Mutating a nanobody against a DUF3572 family protein

The target is a DUF3572 family protein from Alphaproteobacteria, possibly just one domain of it: MPLRSKPDSPNPQVLALAALGWVLESQDRADRYLELTGMDPDTLRAGLGDPAVLVSAIEFLTNHEPDLIRAAEALAVTPEELVAAKDALTP

The starting binder is a nanobody (VHH) of 118 residues: QVQLVETGGGLVQPGGSLKLSCAASGSISSFDIMGWYRQAPGKQRELVATMILDVAIVSEDSVKGRFTISRDNAKNTVYLQMNSLKPEDTAVYYCNALGFGGTYQRYWGQGTQVTVSS

Predicted structure:
């Protein structure tokens, strides 16, 4: 019988993609995100599987703490879990 | 022009199930982000679930394990299977699609009422 149980943790790629979805939900956030990263919409769509793109979405959130908190709340995770997902996807 | 049509809402008893469908017509690519939002009386609209590519994301801890989002890319249709429904799930459910066609464009359906009541 195992002596421990581990809580299930979100897959970092899935969580980061969910964070990106939250950023894109608001027209104002989406416009700012695309401007700051220099991506056009077609480049973003092509890069949805790219860890660098996913990390940039979480970095956008960490640069504005109220958005990080709101995104974490919407996704039913902690802000620390979002930061951990970013770290896991960063080489 | 994209048009989103939601179906499948209605009145159901607690513990029951409903399957919502949202069919998109027009120029939506298979890579579009499609999802479900809900708005309960007196509350702000909130994300329920979204499909980004083949990845399904459920936004609330309380709905994980009860709601399943899926899509049929050939029909441009997204589904929300809702099981073990509770009165707190009562809301208007809206389909949302995000298209990337040279400009960033968001589309909303008109909504379908889900009522969970004894």
């Amino acid at each position: 019988m195992p002596l421990r149980s581990k809580p299930d943790s979100p897959n970092p790629q899935v969580l980061a993609l969910a964070a990106l979805g939250w950023v894109l939900e608001s027209q104002d956030r989406a416009d700012r995100y695309l401007e700051l990263t220099g991506m056009d919409p077609d480049t973003l769509r092509a890069g949805l599987g790219d860890p660098a793109v996913l990390v940039s979405a979480i970095e956008f959130l960490t640069n504005h703490e109220p958005d990080l908190i709101r995104a974490a709340e919407a996704l039913a995770v902690t802000p620390e879990e979002l930061v951990a997902a970013k770290d896991a996807l960063t080489p | 022009q994209v048009q989103l049509v939601e179906t499948g809402g209605g009145l159901v008893q607690p513990g029951g199930s409903l399957k919502l469908s949202c069919a998109a017509s027009g120029s939506i690519s298979s890579f579009d982000i499609m999802g479900w939002y809900r708005q309960a009386p007196g509350k702000q609209r909130e994300l329920v679930a979204t499909m980004i590519l083949d990845v399904a994301i459920v936004s609330e801890d309380s709905v994980k394990g009860r709601f399943t989002i899926s899509r049929d890319n050939a029909k441009n249709t997204v589904y929300l299977q809702m099981n073990s429904l509770k009165p707190e799930d009562t809301a208007v459910y809206y389909c949302n699609a995000l298209g990337f066609g040279g400009t960033y464009q968001r589309y909303w359906g008109q909504g379908t009422q889900v009522t969970v009541s004894s």

The site is mostly helical. It mixes nonpolar target residues, including V14, L17, L24, L34, P41, L44 and L48, with polar ones such as E25, Q27, D42 and R45. Numbering runs sequentially along each chain rather than following an antibody scheme. Every structure and binding effect here is computed, not measured.

Each candidate mutates the working design, the best binder so far. Mutated positions always belong to the binder, and the residues they contact to the target. At the outset, the nanobody has no reliably predicted placement on the target.

We begin with S29W in CDR1, where the serine has no contacts we can trust. The bottom line is that predicted binding is about the same. The placement stays uncertain, so the large aromatic ring apparently supplies no anchor here, and we keep the starting sequence.

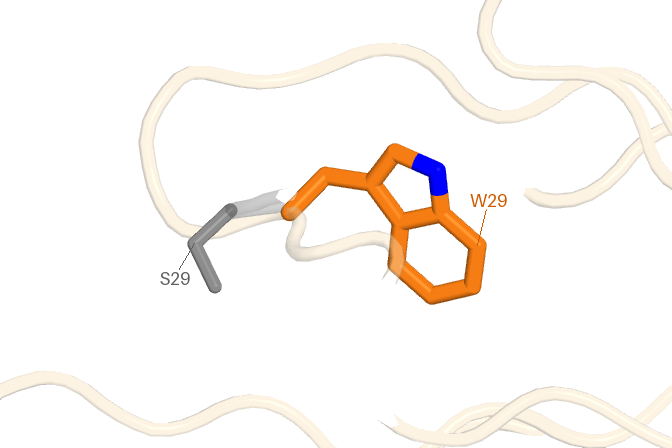
S29W, with the old binder overlaid on the new pose and no target residue near enough to draw; close-ups show old side chains in gray, new ones in orange and target residues in blue. The close-ups each come from a single predicted structure, whose polar contacts are dashed; only those that persist from model to model count as bonds in the text.

Y104I replaces a CDR3 tyrosine whose contacts are likewise unknown. This variant is predicted to bind better. I104 rests against the target's L34 and P41, a nonpolar patch that plausibly suits a compact, branched hydrocarbon better than a long ring with a hydroxyl. Y104I enters the working design.

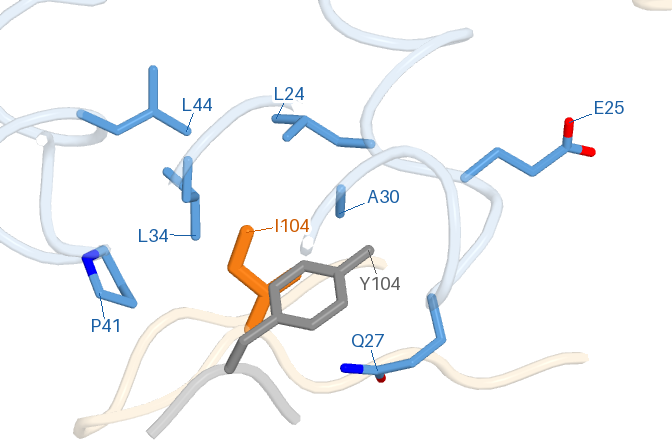
Y104I among target residues including L24, A30, L34 and P41.

G99R and R106Y come together in CDR3. G99 has no consistent partner, while R106 hydrogen bonds to Q27 and the backbone of L24 and E25, and lies against S26 and Q27. The pair makes the predicted interaction much stronger. Y106 keeps the L24 backbone bond and the packing on Q27, and the binder's F100 gains contact with L24 and a backbone hydrogen bond to R45. R99 finds no lasting partner. The loop may simply sit better, though we cannot divide the credit. Both mutations carry forward.

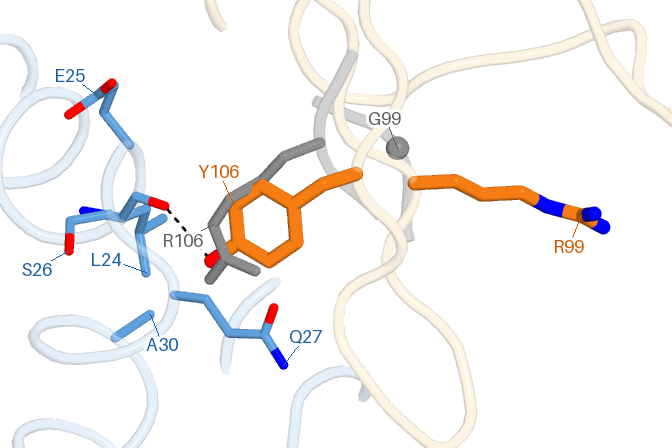
R106Y and G99R, shown with target residues L24, E25, S26, Q27 and A30.

In CDR2, I52W changes an isoleucine that leans on L17. The modelled hold on the target is far looser, and the nanobody no longer has a dependable placement. Tryptophan is probably too bulky for this spot against the helix. I52 stays.

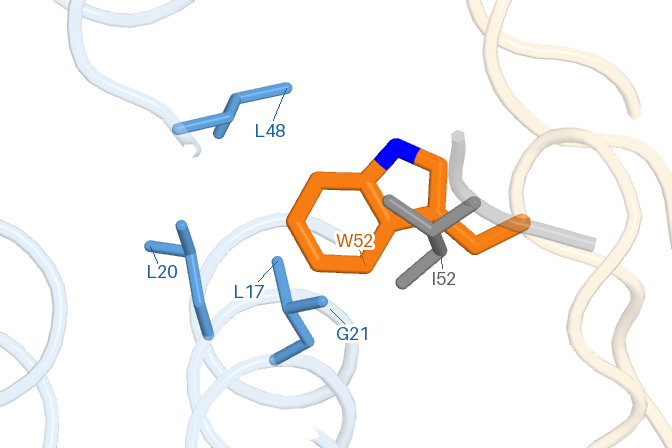
I52W beside target residues L17, L20, G21 and L48.

Next door, L53W replaces a leucine that touches L48. This makes the nanobody a much poorer predicted binder. W53 reaches both R45 and L48, but the binder's D32 loses its packing on R45 and its V55 leaves V14. The ring seems to win its own contact at the expense of others, so we keep L53.

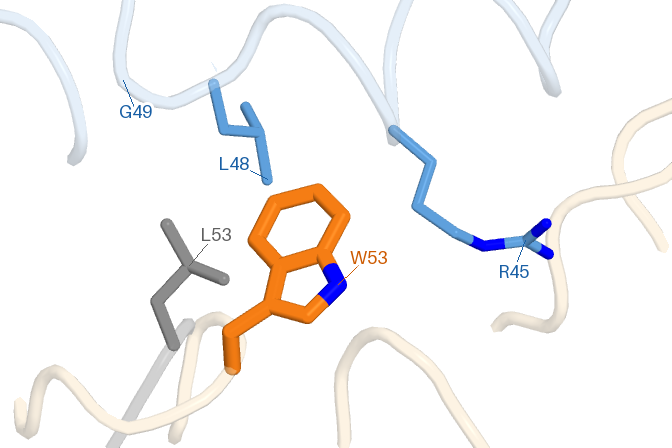
L53W near target residues R45, L48 and G49.

G101R and I104L alter CDR3, where G101 grazes P41, D42 and R45, and I104 sits on L34 and P41. The result is far poorer computed binding. R101 only brushes D42, with no salt bridge, and L104 keeps P41 but misses L34. The nanobody shifts, gaining contacts with L24 and E25 while losing the F100 backbone bond to R45 and the V55 contact with L17. Either the long arginine or the differently branched leucine could be responsible. Neither is kept.

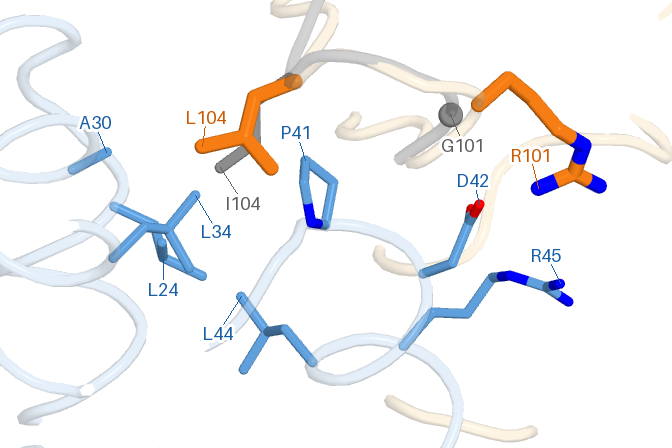
I104L and G101R with target residues including L34, P41, D42 and R45.

Another candidate combines L53H, G101A and I104A, changing the leucine on L48, the glycine skimming P41, D42 and R45, and the isoleucine on L34 and P41. It is expected to bind much worse, and its position on the target becomes uncertain. Weakening two nonpolar contacts at once is a plausible cause, although no single mutation is isolated. We discard all three.

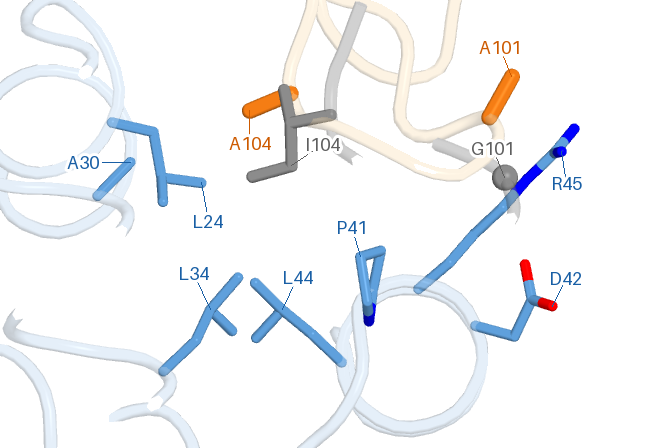
I104A and G101A with target residues including A30, L34, P41 and R45.

S59N changes a CDR2 serine that touches L75. The predicted interaction is neither stronger nor weaker. N59 makes only glancing contact with A74, L75 and A76, while the binder's D61 settles against A76. One light contact appears to replace another, and the working design keeps serine.

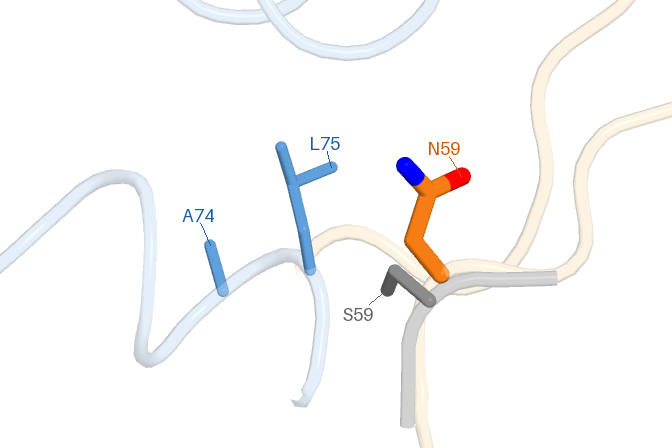
S59N next to target residues A74 and L75.

I52L and S59D revisit the CDR2 residues that meet L17 and L75. This variant's computed grip is much looser. L52 touches L17 and L20, D59 barely reaches E73 and A74, and the binder adds I33 packing on L24 and a Y37 hydrogen bond to E25. These gains do not explain the decline. Aspartate near the acidic E73 may be unfavorable, or leucine's shape may fit less well. Both are dropped.

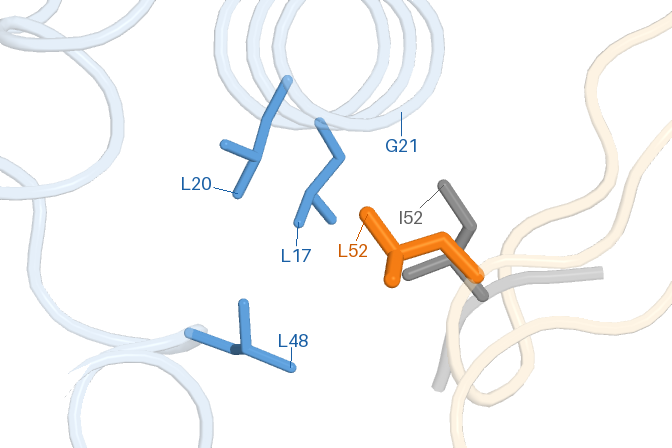
I52L beside target residues L17, L20, G21 and L48.

Now S59N is paired with Y106F. S59 touches L75, and Y106 lies on Q27 while hydrogen bonding to the L24 backbone. The pair yields a far poorer predicted binder with no trustworthy placement. Because S59N alone changed little, suspicion falls on Y106F, which removes the hydroxyl that probably makes that bond. The working design is unchanged.

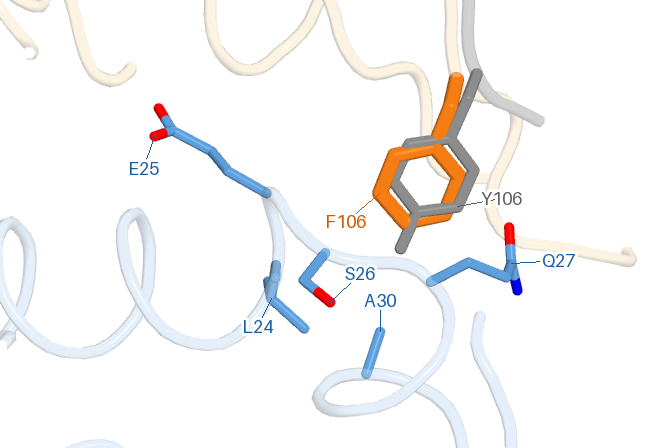
Y106F with target residues L24, E25, S26, Q27 and A30.

L98V and F100L shrink two CDR3 side chains. L98 rests on L24, while F100 spans L24, P41, L44, R45 and L48 and bonds to R45 through its backbone. On balance, predicted binding is essentially unaffected. V98 only grazes E25, and L100 gives up L48 and the backbone bond. New contacts may compensate: the binder's I33 meets L24, Y37 hydrogen bonds to E25, and the G102 backbone bonds to D42. We adopt neither mutation.

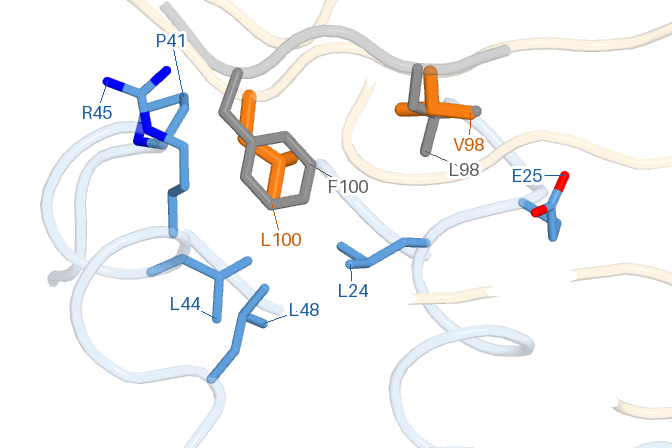
F100L and L98V among target residues L24, E25, P41, L44, R45 and L48.

L98I, F100L and G101S change the same L24 contact and the same broadly packed phenylalanine, plus the glycine that skims P41, D42 and R45. This variant is predicted to bind better. I98 stays on L24, L100 covers P41, L44 and R45 with the backbone bond intact, and S101 lightly touches P41 and D42. G102 bonds to D42, I104 adds A30 and D61 meets A76, although D32 loses a salt bridge to R45. Since the preceding candidate also had F100L, the difference between them lies with I98, S101 or both, perhaps through better seating of the loop. All three join the working design.

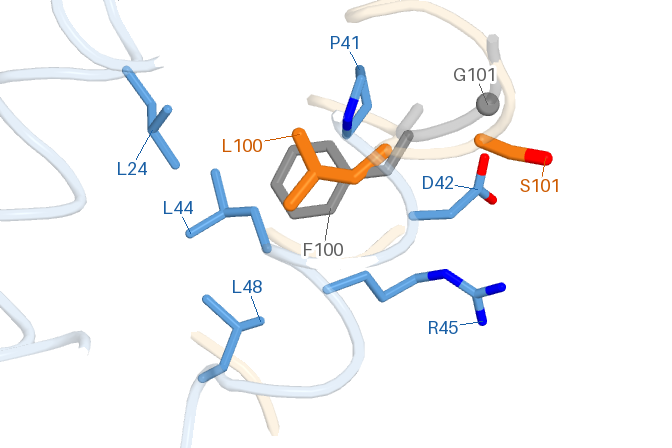
F100L and G101S among target residues including P41, D42, L44 and R45.

R99K and L100F change an arginine with no regular partner and the leucine on P41, L44 and R45. The modelled interaction becomes much weaker. K99 also lacks a partner, and F100 packs on the same residues without the backbone bond. D32 regains its salt bridge and I57 reaches V14 and L17, but V55 leaves V14 and I104 leaves A30. Phenylalanine served in an earlier working design, so its fit may depend on its neighbors, or R99 may matter indirectly. We keep R99 and L100.

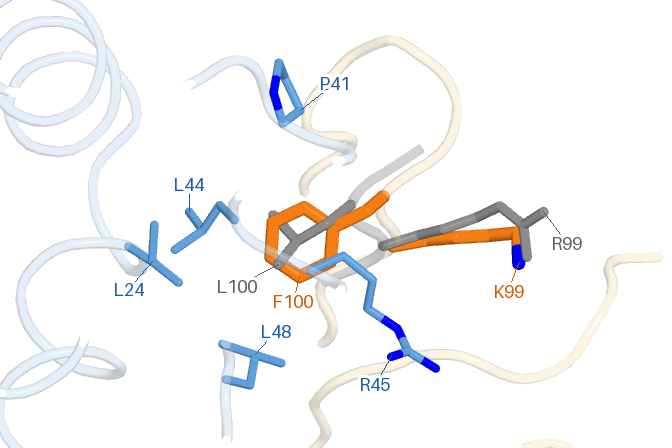
L100F and R99K, shown with target residues L24, P41, L44, R45 and L48.

L53F, I57L and Y106W span both CDR2 and CDR3. L53 touches L48, I57 touches A18, and Y106 lies on E25 and Q27 while bonding to the L24 backbone. The predicted hold is far looser. L57 stays on A18, and W106 keeps the bond while packing on S26, Q27 and A30, but F53 has no stable contact. The nanobody shifts and, despite gains at D32 and I52, loses the L100 bond to R45, I104 on A30 and D61 on A76. The larger rings may displace it. None is retained.

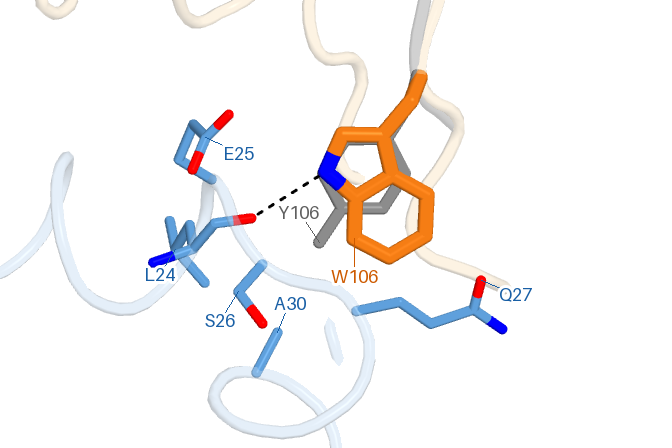
Y106W with target residues L24, E25, S26, Q27 and A30.

D32E lengthens a CDR1 residue lying against R45, and L100T replaces the leucine on P41, L44 and R45. Together they give a much poorer computed binder whose placement is unreliable. Short, polar threonine probably covers that patch badly, though glutamate may also disturb the fit around R45. We set both aside.

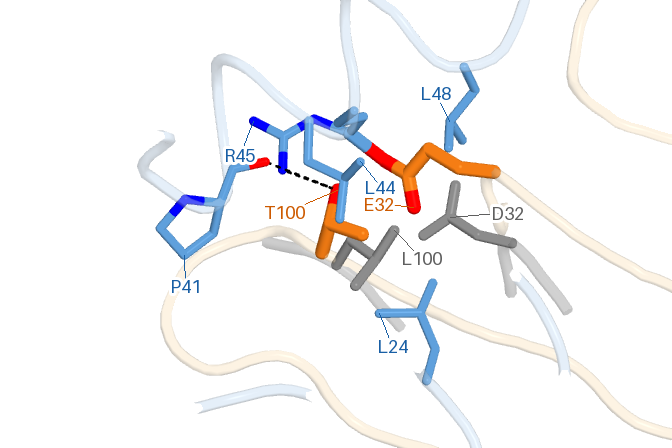
L100T and D32E, shown with target residues including P41, L44 and R45.

L100F and Y106E change the leucine on P41, L44 and R45, and the tyrosine that meets L24, E25 and Q27. The upshot is far poorer predicted binding. F100 adds L24 but lacks the backbone bond to R45. E106 loses its own hydrogen bond and touches only E25, where like charges may repel. The nanobody shifts, breaking V55 from V14, D61 from A76 and G102 from D42. Either mutation could contribute, and neither is kept.

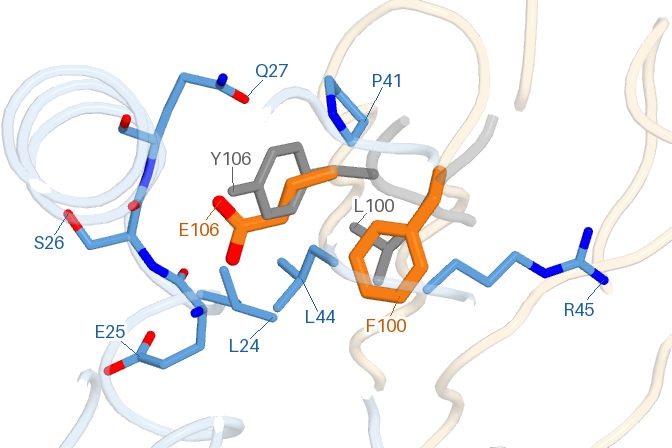
L100F and Y106E with target residues including L24, E25, Q27, P41 and R45.

The best design overall carries L98I, G99R, F100L, G101S, Y104I and R106Y, all in CDR3. It has a confidently modelled interface and is predicted to bind far better than the start: QVQLVETGGGLVQPGGSLKLSCAASGSISSFDIMGWYRQAPGKQRELVATMILDVAIVSEDSVKGRFTISRDNAKNTVYLQMNSLKPEDTAVYYCNAIRLSGTIQYYWGQGTQVTVSS

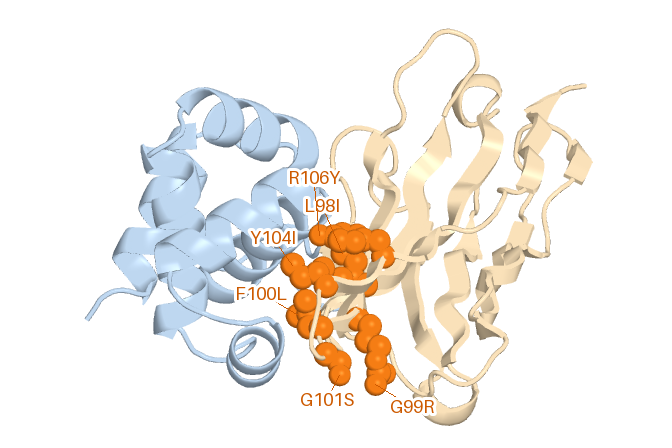
The final complex, with the target in pale blue, the binder in pale orange and side chains that differ from the start as orange spheres.

For this target, the predictions favor medium-sized aliphatic side chains on the nonpolar patches. In CDR3, that means I98 on L24, L100 on P41, L44 and R45, and I104 on A30, L34 and P41. In CDR2, it means I52 on L17, L53 on L48, V55 on V14 and L17, and I57 on A18. They also favor hydrogen bonds from Y106 to the L24 backbone, from framework Y37 to E25, and from the backbones of L100 and G102 to R45 and D42. The binder's D32 and D61 round out the interface on R45 and A76.

The clearest thing to avoid is tryptophan at 52 or 53, followed by loss of the hydroxyl at 106. Acidic residues at 59 or 106, threonine at 100, arginine at 101 and alanine at 104 also look unfavorable, though each appears only alongside other mutations. Above all, the predictions favor side chains that fit while preserving their neighbors' contacts, since an added contact often comes with weaker modelled binding overall.